Side-chain substitutions in a nanobody directed at a RelE/ParE family toxin

A surface that mixes hydrocarbon with charge poses a double problem for a binder, which must cover the nonpolar groups without stripping water from charges that it cannot compensate. The site studied here, on a bacterial RelE/ParE family toxin from a type II toxin-antitoxin system, was of this kind, with aromatic and aliphatic residues lying among acidic and basic ones on helices and a short stretch of strand. All structures and binding effects described below came from computation rather than measurement.

The target sequence was: MRTPTFTTRARRDLAEDHAYIEAENPLAADRFALDIFNKIESIAALGLSGVSRSGYGAGLRSIAYRERVIFFRVDENELTVLRVLHGHQDISANDFKQEEN

The starting binder, a nanobody of 123 residues, was: EVQLLESGGGEVQPGGSLRLSCAASGFIIEVSLVSWYRQAPGKQREWVSTIMGKRPIEYAESVKGRFTISRDNAKNTLYLQMSSLRAEDTAVYYCAKFHLDSNPRNPDEVQYWGQGTLVTVKP

The predicted pose of the binder on its target:
């Protein structure tokens, strides 16, 4: 069973999305965040493969969920969430460069 | 409206134990960045511990091994189990809620504070 981890950029994506929703409806923001975290947990626990996105980076995979696209990479015992983006965003390899702090 | 209500404080002998609770309303604690802080007489508020989702739990060095943070998602309640209490643990204990992008070790970034509960460890 894999334990999901999050990059700094993925944590920022989630925080920005939550703050956007929270401005209109704080409890709705929390409910959506809970739903997304539960989905990420199930991806890790069930070993879901999603769609290969190697064109954006080696080993990169994605799963669409509730108008978001969850981008992740799977290493031996770890699933790393790299981005959580809106499904209508224009996406390029630059969106997956690692950031420090 | 967001509210944080601490309880469980009291007087205890050195080496004793207490369990603090923080009942939360107006937000869902399971997906929230929340901390315990404490303020000893004449001192600034000091970070104690933080819990967020399933991230590794963090503790201040002064309490590591003696305090355990936890939550009950069904009751929307944060807990601090304190054991091996010492005189230096005497303080008002607060729960604190942050925005998800905040530094939970920085008290200036707290979004909401509770009212606090007093813990007194007798000499």
């Amino acid at each position: 069973m894999r334990t999901p981890t999050f990059t700094t950029r993925a944590r920022r994506d989630l925080a920005e999305d939550h703050a956007y929703i929270e401005a209109e409806n704080p409890l709705a923001a929390d409910r959506f965040a809970l739903d997304i975290f539960n989905k990420i947990e199930s991806i890790a626990a069930l070993g879901l493969s999603g769609v290969s996105r190697s064109g954006y980076g080696a080993g990169l995979r994605s799963i669409a969920y509730r108008e978001r696209v969850i981008f992740f990479r799977v290493d031996e015992n770890e699933l790393t969430v790299l981005r959580v983006l809106h499904g209508h965003q224009d996406i390029s390899a630059n969106d997956f460069k690692q950031e420090e702090n | 409206e967001v509210q944080l209500l601490e309880s469980g404080g009291g007087e205890v002998q050195p080496g004793g134990s207490l369990r603090l609770s923080c009942a939360a309303s107006g937000f869902i604690i399971e997906v929230s960045l929340v901390s315990w802080y404490r303020q000893a007489p004449g001192k600034q508020r000091e970070w104690v511990s933080t819990i967020m989702g399933k991230r590794p739990i963090e503790y201040a060095e002064s309490v590591k091994g003696r305090f355990t943070i936890s939550r009950d998602n069904a009751k929307n309640t944060l807990y601090l189990q304190m054991s091996s209490l010492r005189a230096e643990d005497t303080a008002v204990y607060y729960c604190a809620k942050f925005h998800l992008d905040s530094n939970p070790r920085n008290p200036d970034e707290v979004q909401y504070w509770g009212q606090g509960t007093l813990v007194t460890v007798k000499p």

Residues were numbered sequentially along each chain, without an antibody numbering scheme. Every substitution was made in the binder, and each mutant was built from and compared with the best design so far, termed the incumbent.

The first mutant carried K54F, in CDR2, where the lysine had rested against target E41. Applied to the starting design, the substitution was predicted to favor binding, and the mutant became the incumbent. The new ring lay against target F6 and F37, while binder R55 gained contact with target R11. A nonpolar side chain probably suited these aromatic neighbors better than a charged one.

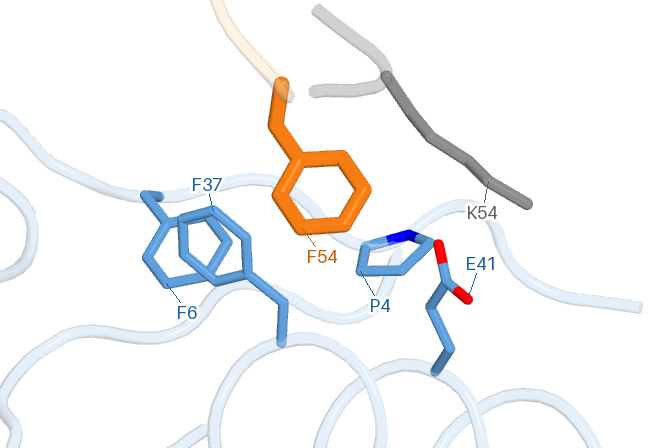
K54F is shown with the old side chain in gray, the new one in orange, and target P4, F6, F37 and E41 in blue. Throughout, dashed lines are the polar contacts of just the one model drawn; the text follows the consensus of the predictions, so the two can differ.

In CDR1, I28L altered a residue that touched target D30 and R31 and formed a backbone hydrogen bond to D30. It seemed to diminish predicted affinity sharply and was discarded. Leucine kept both interactions with D30 but lost R31. So small a change hardly explained the penalty, although the β-branched shape of isoleucine may have helped to set the loop.

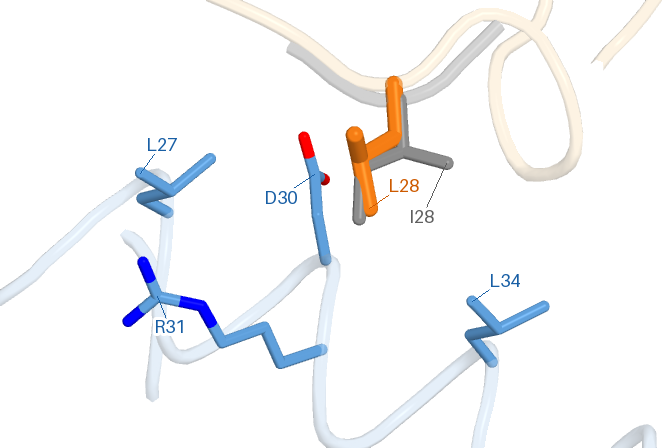
I28L is shown beside target L27, D30, R31 and L34.

V31T placed a hydroxyl on a CDR1 side chain that had nestled against target D30, A33 and L34. Against the incumbent, the computed result was far worse. The mutant could not be placed reliably on the target, so its contacts were unknown. Because threonine nearly matches valine in shape, the cost of burying a polar group was a plausible cause.

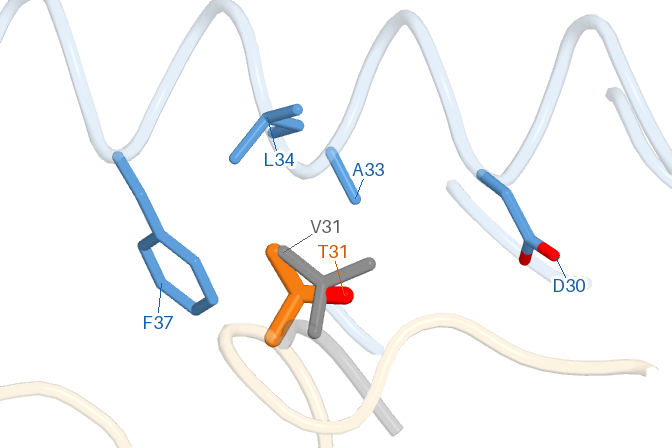
V31T is shown with target D30, A33, L34 and F37.

V31R exchanged the same valine, with its contacts to target D30, A33 and L34, for a long cationic residue. Modelled binding trailed that of the incumbent by a wide margin, and no dependable bound arrangement emerged. Any attraction to target D30 was presumably outweighed by the difficulty of fitting arginine into a compact, largely nonpolar space.

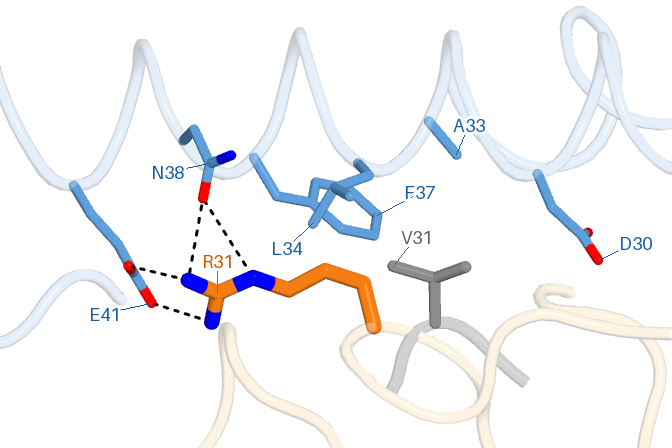
V31R is shown among target D30, A33, L34, F37, N38 and E41.

G53Q added a side chain in CDR2, where glycine had made no steady contact with the target. In the calculation it favored binding, and it was carried forward with K54F. The glutamine lay against target F37 and hydrogen-bonded to E41; binder M52 also reached target R11, and binder F54 reached target T5 and I40. Glutamine appeared to suit this mixed patch, offering methylene groups to the ring and an amide to the carboxylate.

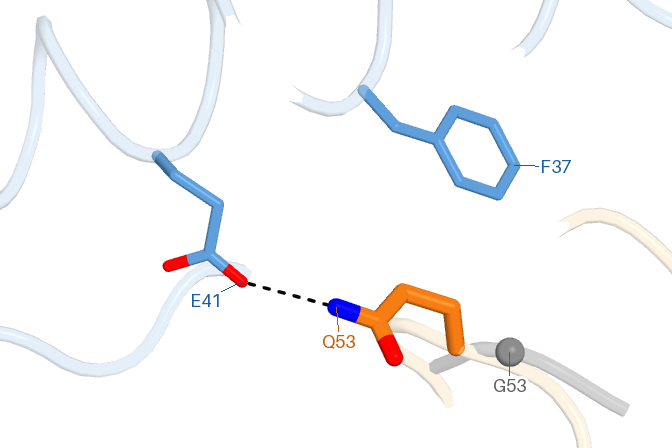
G53Q is shown next to target F37 and E41.

I28W+V31I enlarged two CDR1 residues, the first touching target D30 and the second D30, A33, L34 and F37. The pair appeared to reduce modelled affinity severely, leaving no trustworthy complex. Crowding against the helix was a reasonable explanation, but neither substitution could be blamed individually.

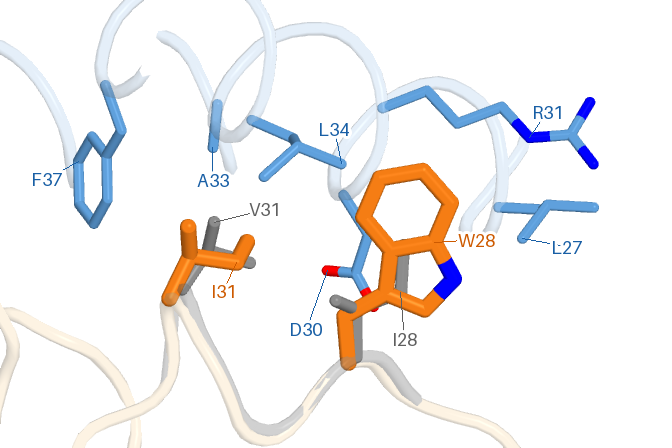
I28W+V31I is laid onto the earlier design's pose, near target D30, R31, A33, L34 and F37.

F27N+F54Q replaced two aromatic residues with amides. Binder F27 had only grazed target D30, whereas F54 contacted target P4, T5, F6, F37, I40 and E41 and shared a backbone hydrogen bond with F6. Relative to the incumbent, the prediction was far worse, and the binding geometry was unresolved. Loss of the nonpolar contacts of F54 may have contributed, as may a disturbance of CDR1.

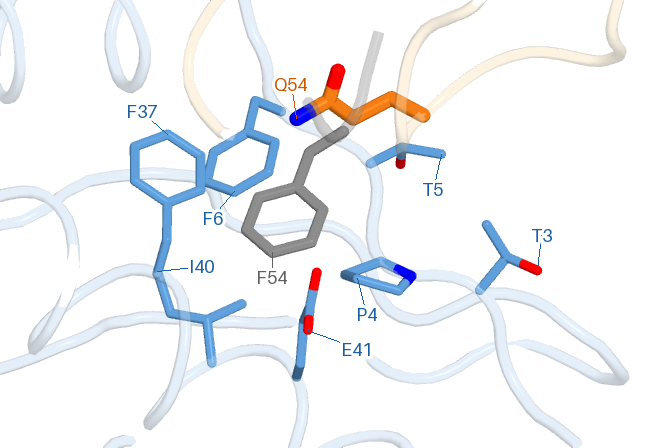
F54Q is shown with target P4, T5, F6, F37, I40 and E41.

I28P introduced a rigid ring where isoleucine touched target D30 and hydrogen-bonded to it through the backbone. Predicted binding fell far short of the incumbent's. Proline touched target D30 and L34, but the hydrogen bond disappeared, as would be expected of a residue lacking an amide hydrogen. Binder M52 gained target F6, while binder V31 and L100 lost target D30 and H18, respectively, suggesting a shift across the interface.

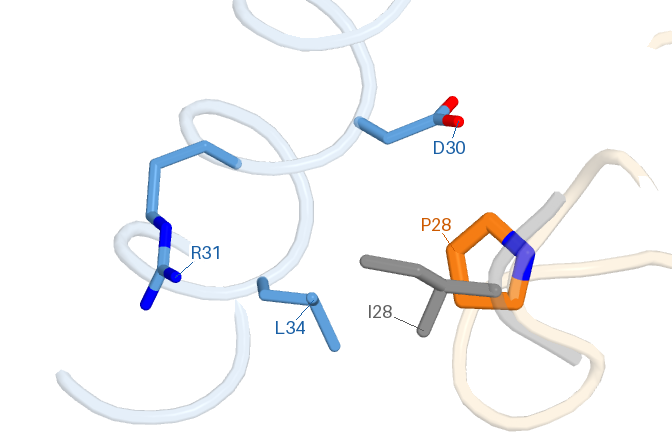
I28P is shown beside target D30, R31 and L34.

V31T+L100Y changed the valine facing target D30, A33, L34 and F37 together with a CDR3 leucine, which lay against target A15 and H18 and made a backbone hydrogen bond to R11. The combination was computed to disfavor binding strongly, and it yielded no credible orientation. V31T alone had been similarly damaging, so little could be learned about the tyrosine.

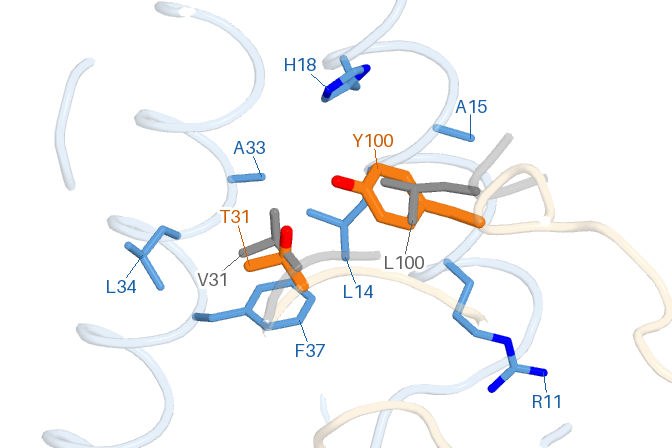
V31T+L100Y is shown with target R11, L14, A15, H18, A33, L34 and F37.

F54W+L100F enlarged both the ring between the target's strand and F37 and the leucine beside target A15 and H18. It seemed to lower predicted affinity. Binder F100 added target L14 and A33 but lost the backbone bond to R11, while W54 lost target T5, I40 and the backbone bond to F6. The contact of binder M52 with target R11 and the hydrogen bond of binder Q53 to target E41 also vanished. Extra bulk may have displaced CDR2, though the two effects were not separated.

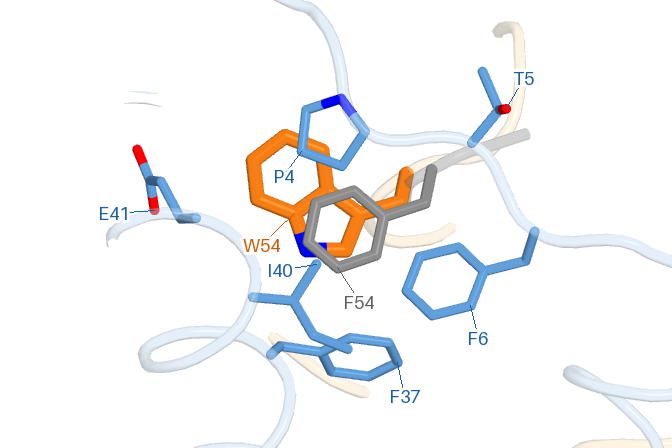
F54W is shown among target P4, T5, F6, F37, I40 and E41.

F27N+L100Y altered the phenylalanine that brushed target D30 and the leucine that met target R11, A15 and H18. With the incumbent as reference, the modelled outcome was much worse, and no reliable contacts could be assigned. Both mutants containing F27N had fared badly, hinting at a structural role for F27, but the same was true of L100Y, and neither was tested alone.

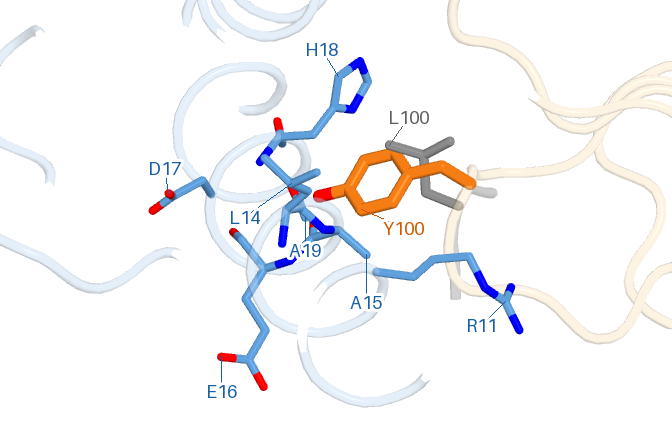
L100Y is laid onto the earlier design's pose, near target R11, L14, A15 and H18.

F54Y added a hydroxyl to the ring that contacted the target's strand and its F37, I40 and E41. Computed binding lagged behind that of the incumbent. Tyrosine hydrogen-bonded to target E41 but lost T5, I40 and the backbone bond to F6. Binder M52 and Q53 also lost contact with target R11 and F37, respectively. Accommodating the hydroxyl probably cost more than was recovered there or through new contacts in the other loops.

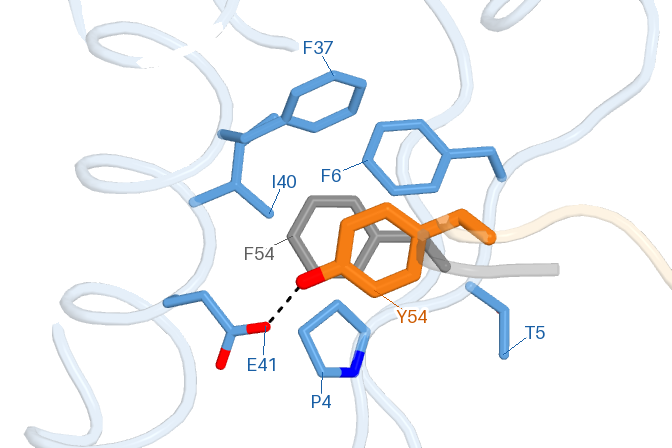
F54Y is shown with target P4, T5, F6, F37, I40 and E41.

V31Y+H99A put a large ring in place of the valine against target D30, A33, L34 and F37, and truncated a CDR3 histidine in marginal contact with target E22. Applied to the incumbent, it was predicted to impair binding greatly. No well-defined complex resulted. This agreed with a need for a small nonpolar residue at binder position 31, although H99A might have contributed.

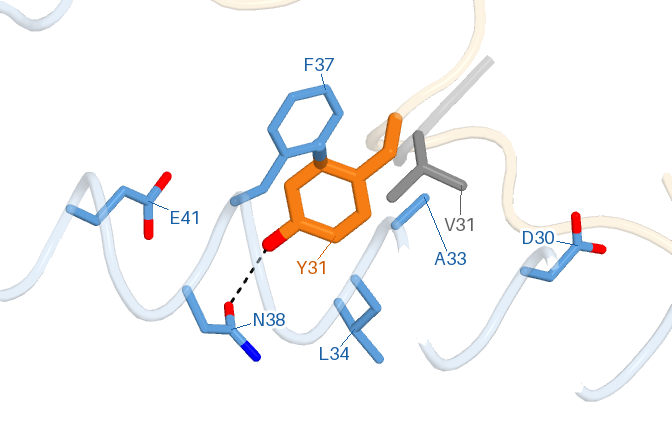
V31Y is shown beside target D30, A33, L34, F37, N38 and E41.

F54I made an aliphatic residue of the ring that spanned the target's strand and helix. It seemed to leave predicted affinity about intact, and the incumbent was retained. Isoleucine touched target F6, R11 and F37 without the backbone bond. Binder H99 gained a hydrogen bond to target E22, whereas binder Q53 lost its bond to target E41 and M52 its contact with target R11. Hydrophobic character at moderate size apparently mattered more here than aromaticity.

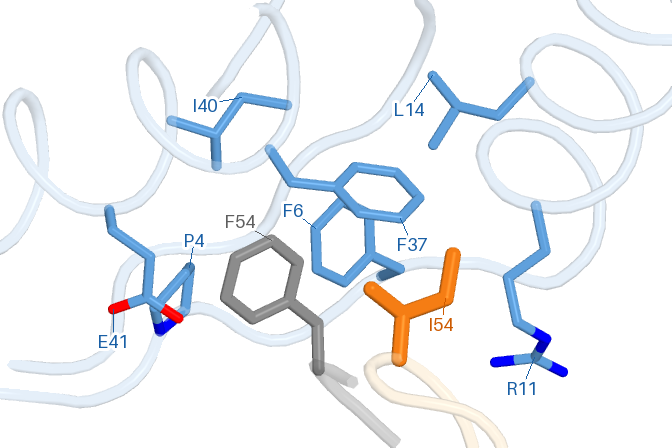
F54I is shown among target P4, F6, R11, L14, F37, I40 and E41.

M52E+D101G introduced a carboxylate in CDR2, where methionine touched target R11, and removed one from CDR3, where aspartate touched target A15. The computed result was far better than the incumbent's, and both substitutions were carried forward. Binder E52 kept the contact with target R11 and added a salt bridge, G101 only skimmed target R11 and A15, and H99 hydrogen-bonded to target E22. Charge pairing was an attractive explanation, especially with binder R55 nearby, but glycine may also have relaxed CDR3.

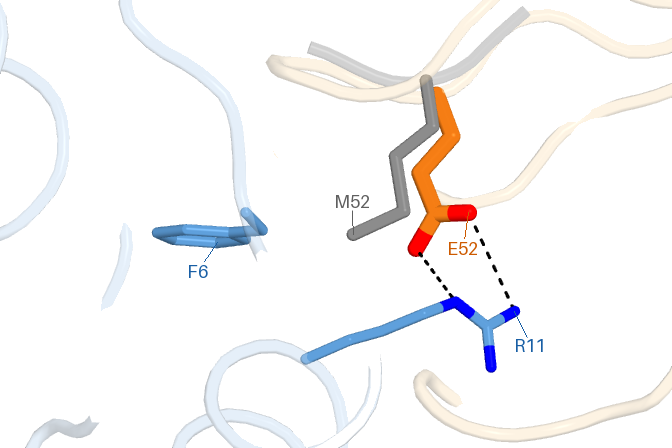
M52E is shown next to target F6 and R11.

Q53Y replaced the glutamine that lay against target F37 and hydrogen-bonded to E41. Modelled binding trailed that of the new incumbent. Tyrosine preserved both interactions, yet binder E52 lost its contact and salt bridge with target R11, and binder F54 exchanged target P4 for R11. The larger ring probably satisfied its own partners at the expense of its neighbors.

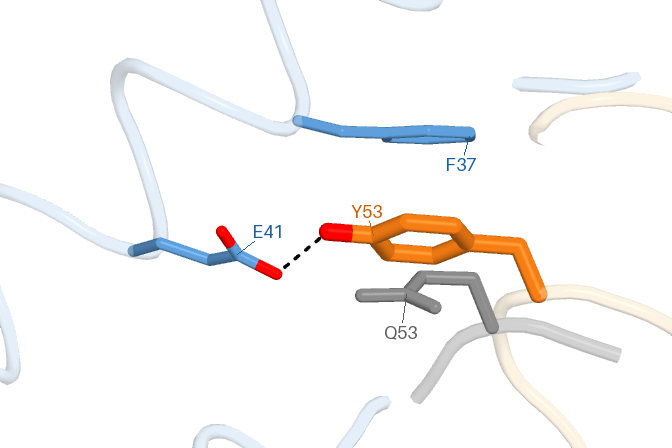
Q53Y is shown with target F37 and E41.

E52L removed the charge that paired with target R11. The substitution was predicted to disfavor binding. Leucine still touched the arginine, but the salt bridge was gone, as was a backbone hydrogen bond between binder S102 and target R11. This supported a contribution from the carboxylate itself, without establishing how much D101G had added earlier.

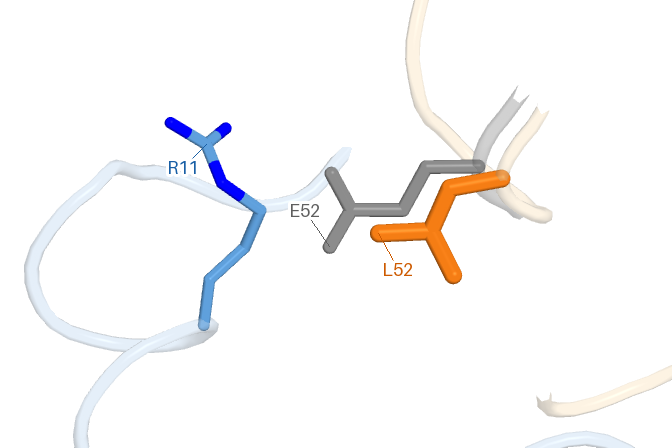
E52L is shown beside target R11.

L33F enlarged a CDR1 residue that had made only glancing contact with target R11. It seemed to weaken computed affinity greatly. The ring rested against that arginine, and binder R55 lost contact with target F6. These changes did not readily explain so large a loss, though crowding around the arginine was possible.

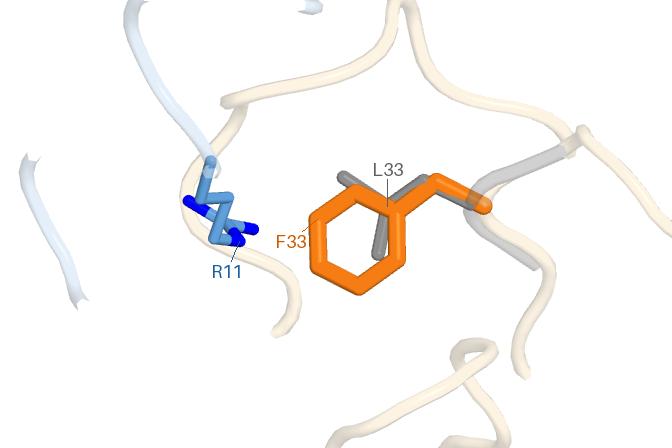
L33F is shown with target R11.

The best design overall was therefore M52E+G53Q+F54 with glycine at position 101, or M52E+G53Q+K54F+D101G relative to the start. It was predicted to bind far better than the starting nanobody, and its interface was modelled with confidence.

Its sequence was: EVQLLESGGGEVQPGGSLRLSCAASGFIIEVSLVSWYRQAPGKQREWVSTIEQFRPIEYAESVKGRFTISRDNAKNTLYLQMSSLRAEDTAVYYCAKFHLGSNPRNPDEVQYWGQGTLVTVKP

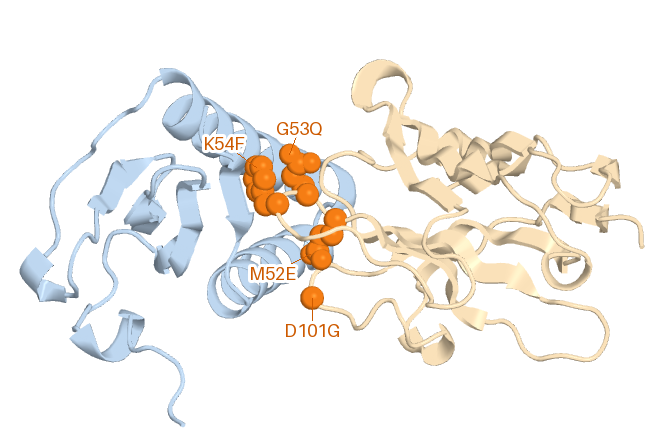
The whole final complex is shown with the target in pale blue, the binder in pale orange, and side chains that differ from the start as orange spheres.

Taken together, the predictions favored a CDR2 that matched the target's mixed chemistry residue by residue. This meant an acid at binder position 52 to pair with target R11, glutamine at 53 to span target F37 and E41, and a nonpolar residue at 54 against target F6 and F37, where phenylalanine and isoleucine served about equally. In CDR1 they favored keeping I28, with its backbone bond to target D30, and the small, nonpolar V31 against target A33, L34 and F37. The favored CDR3 placed L100 against target L14, A15 and H18 and H99 beside target E22, and included G101, although none of these positions was varied alone.

The predictions argued most strongly against polar or charged residues at binder position 31, leucine or proline at 28, and phenylalanine at 33, and more moderately against tyrosine at 53 or 54 and loss of the acid at 52. In general they favored side chains that complemented the target while leaving neighboring interactions in place, since a contact gained through added bulk was often accompanied by losses elsewhere.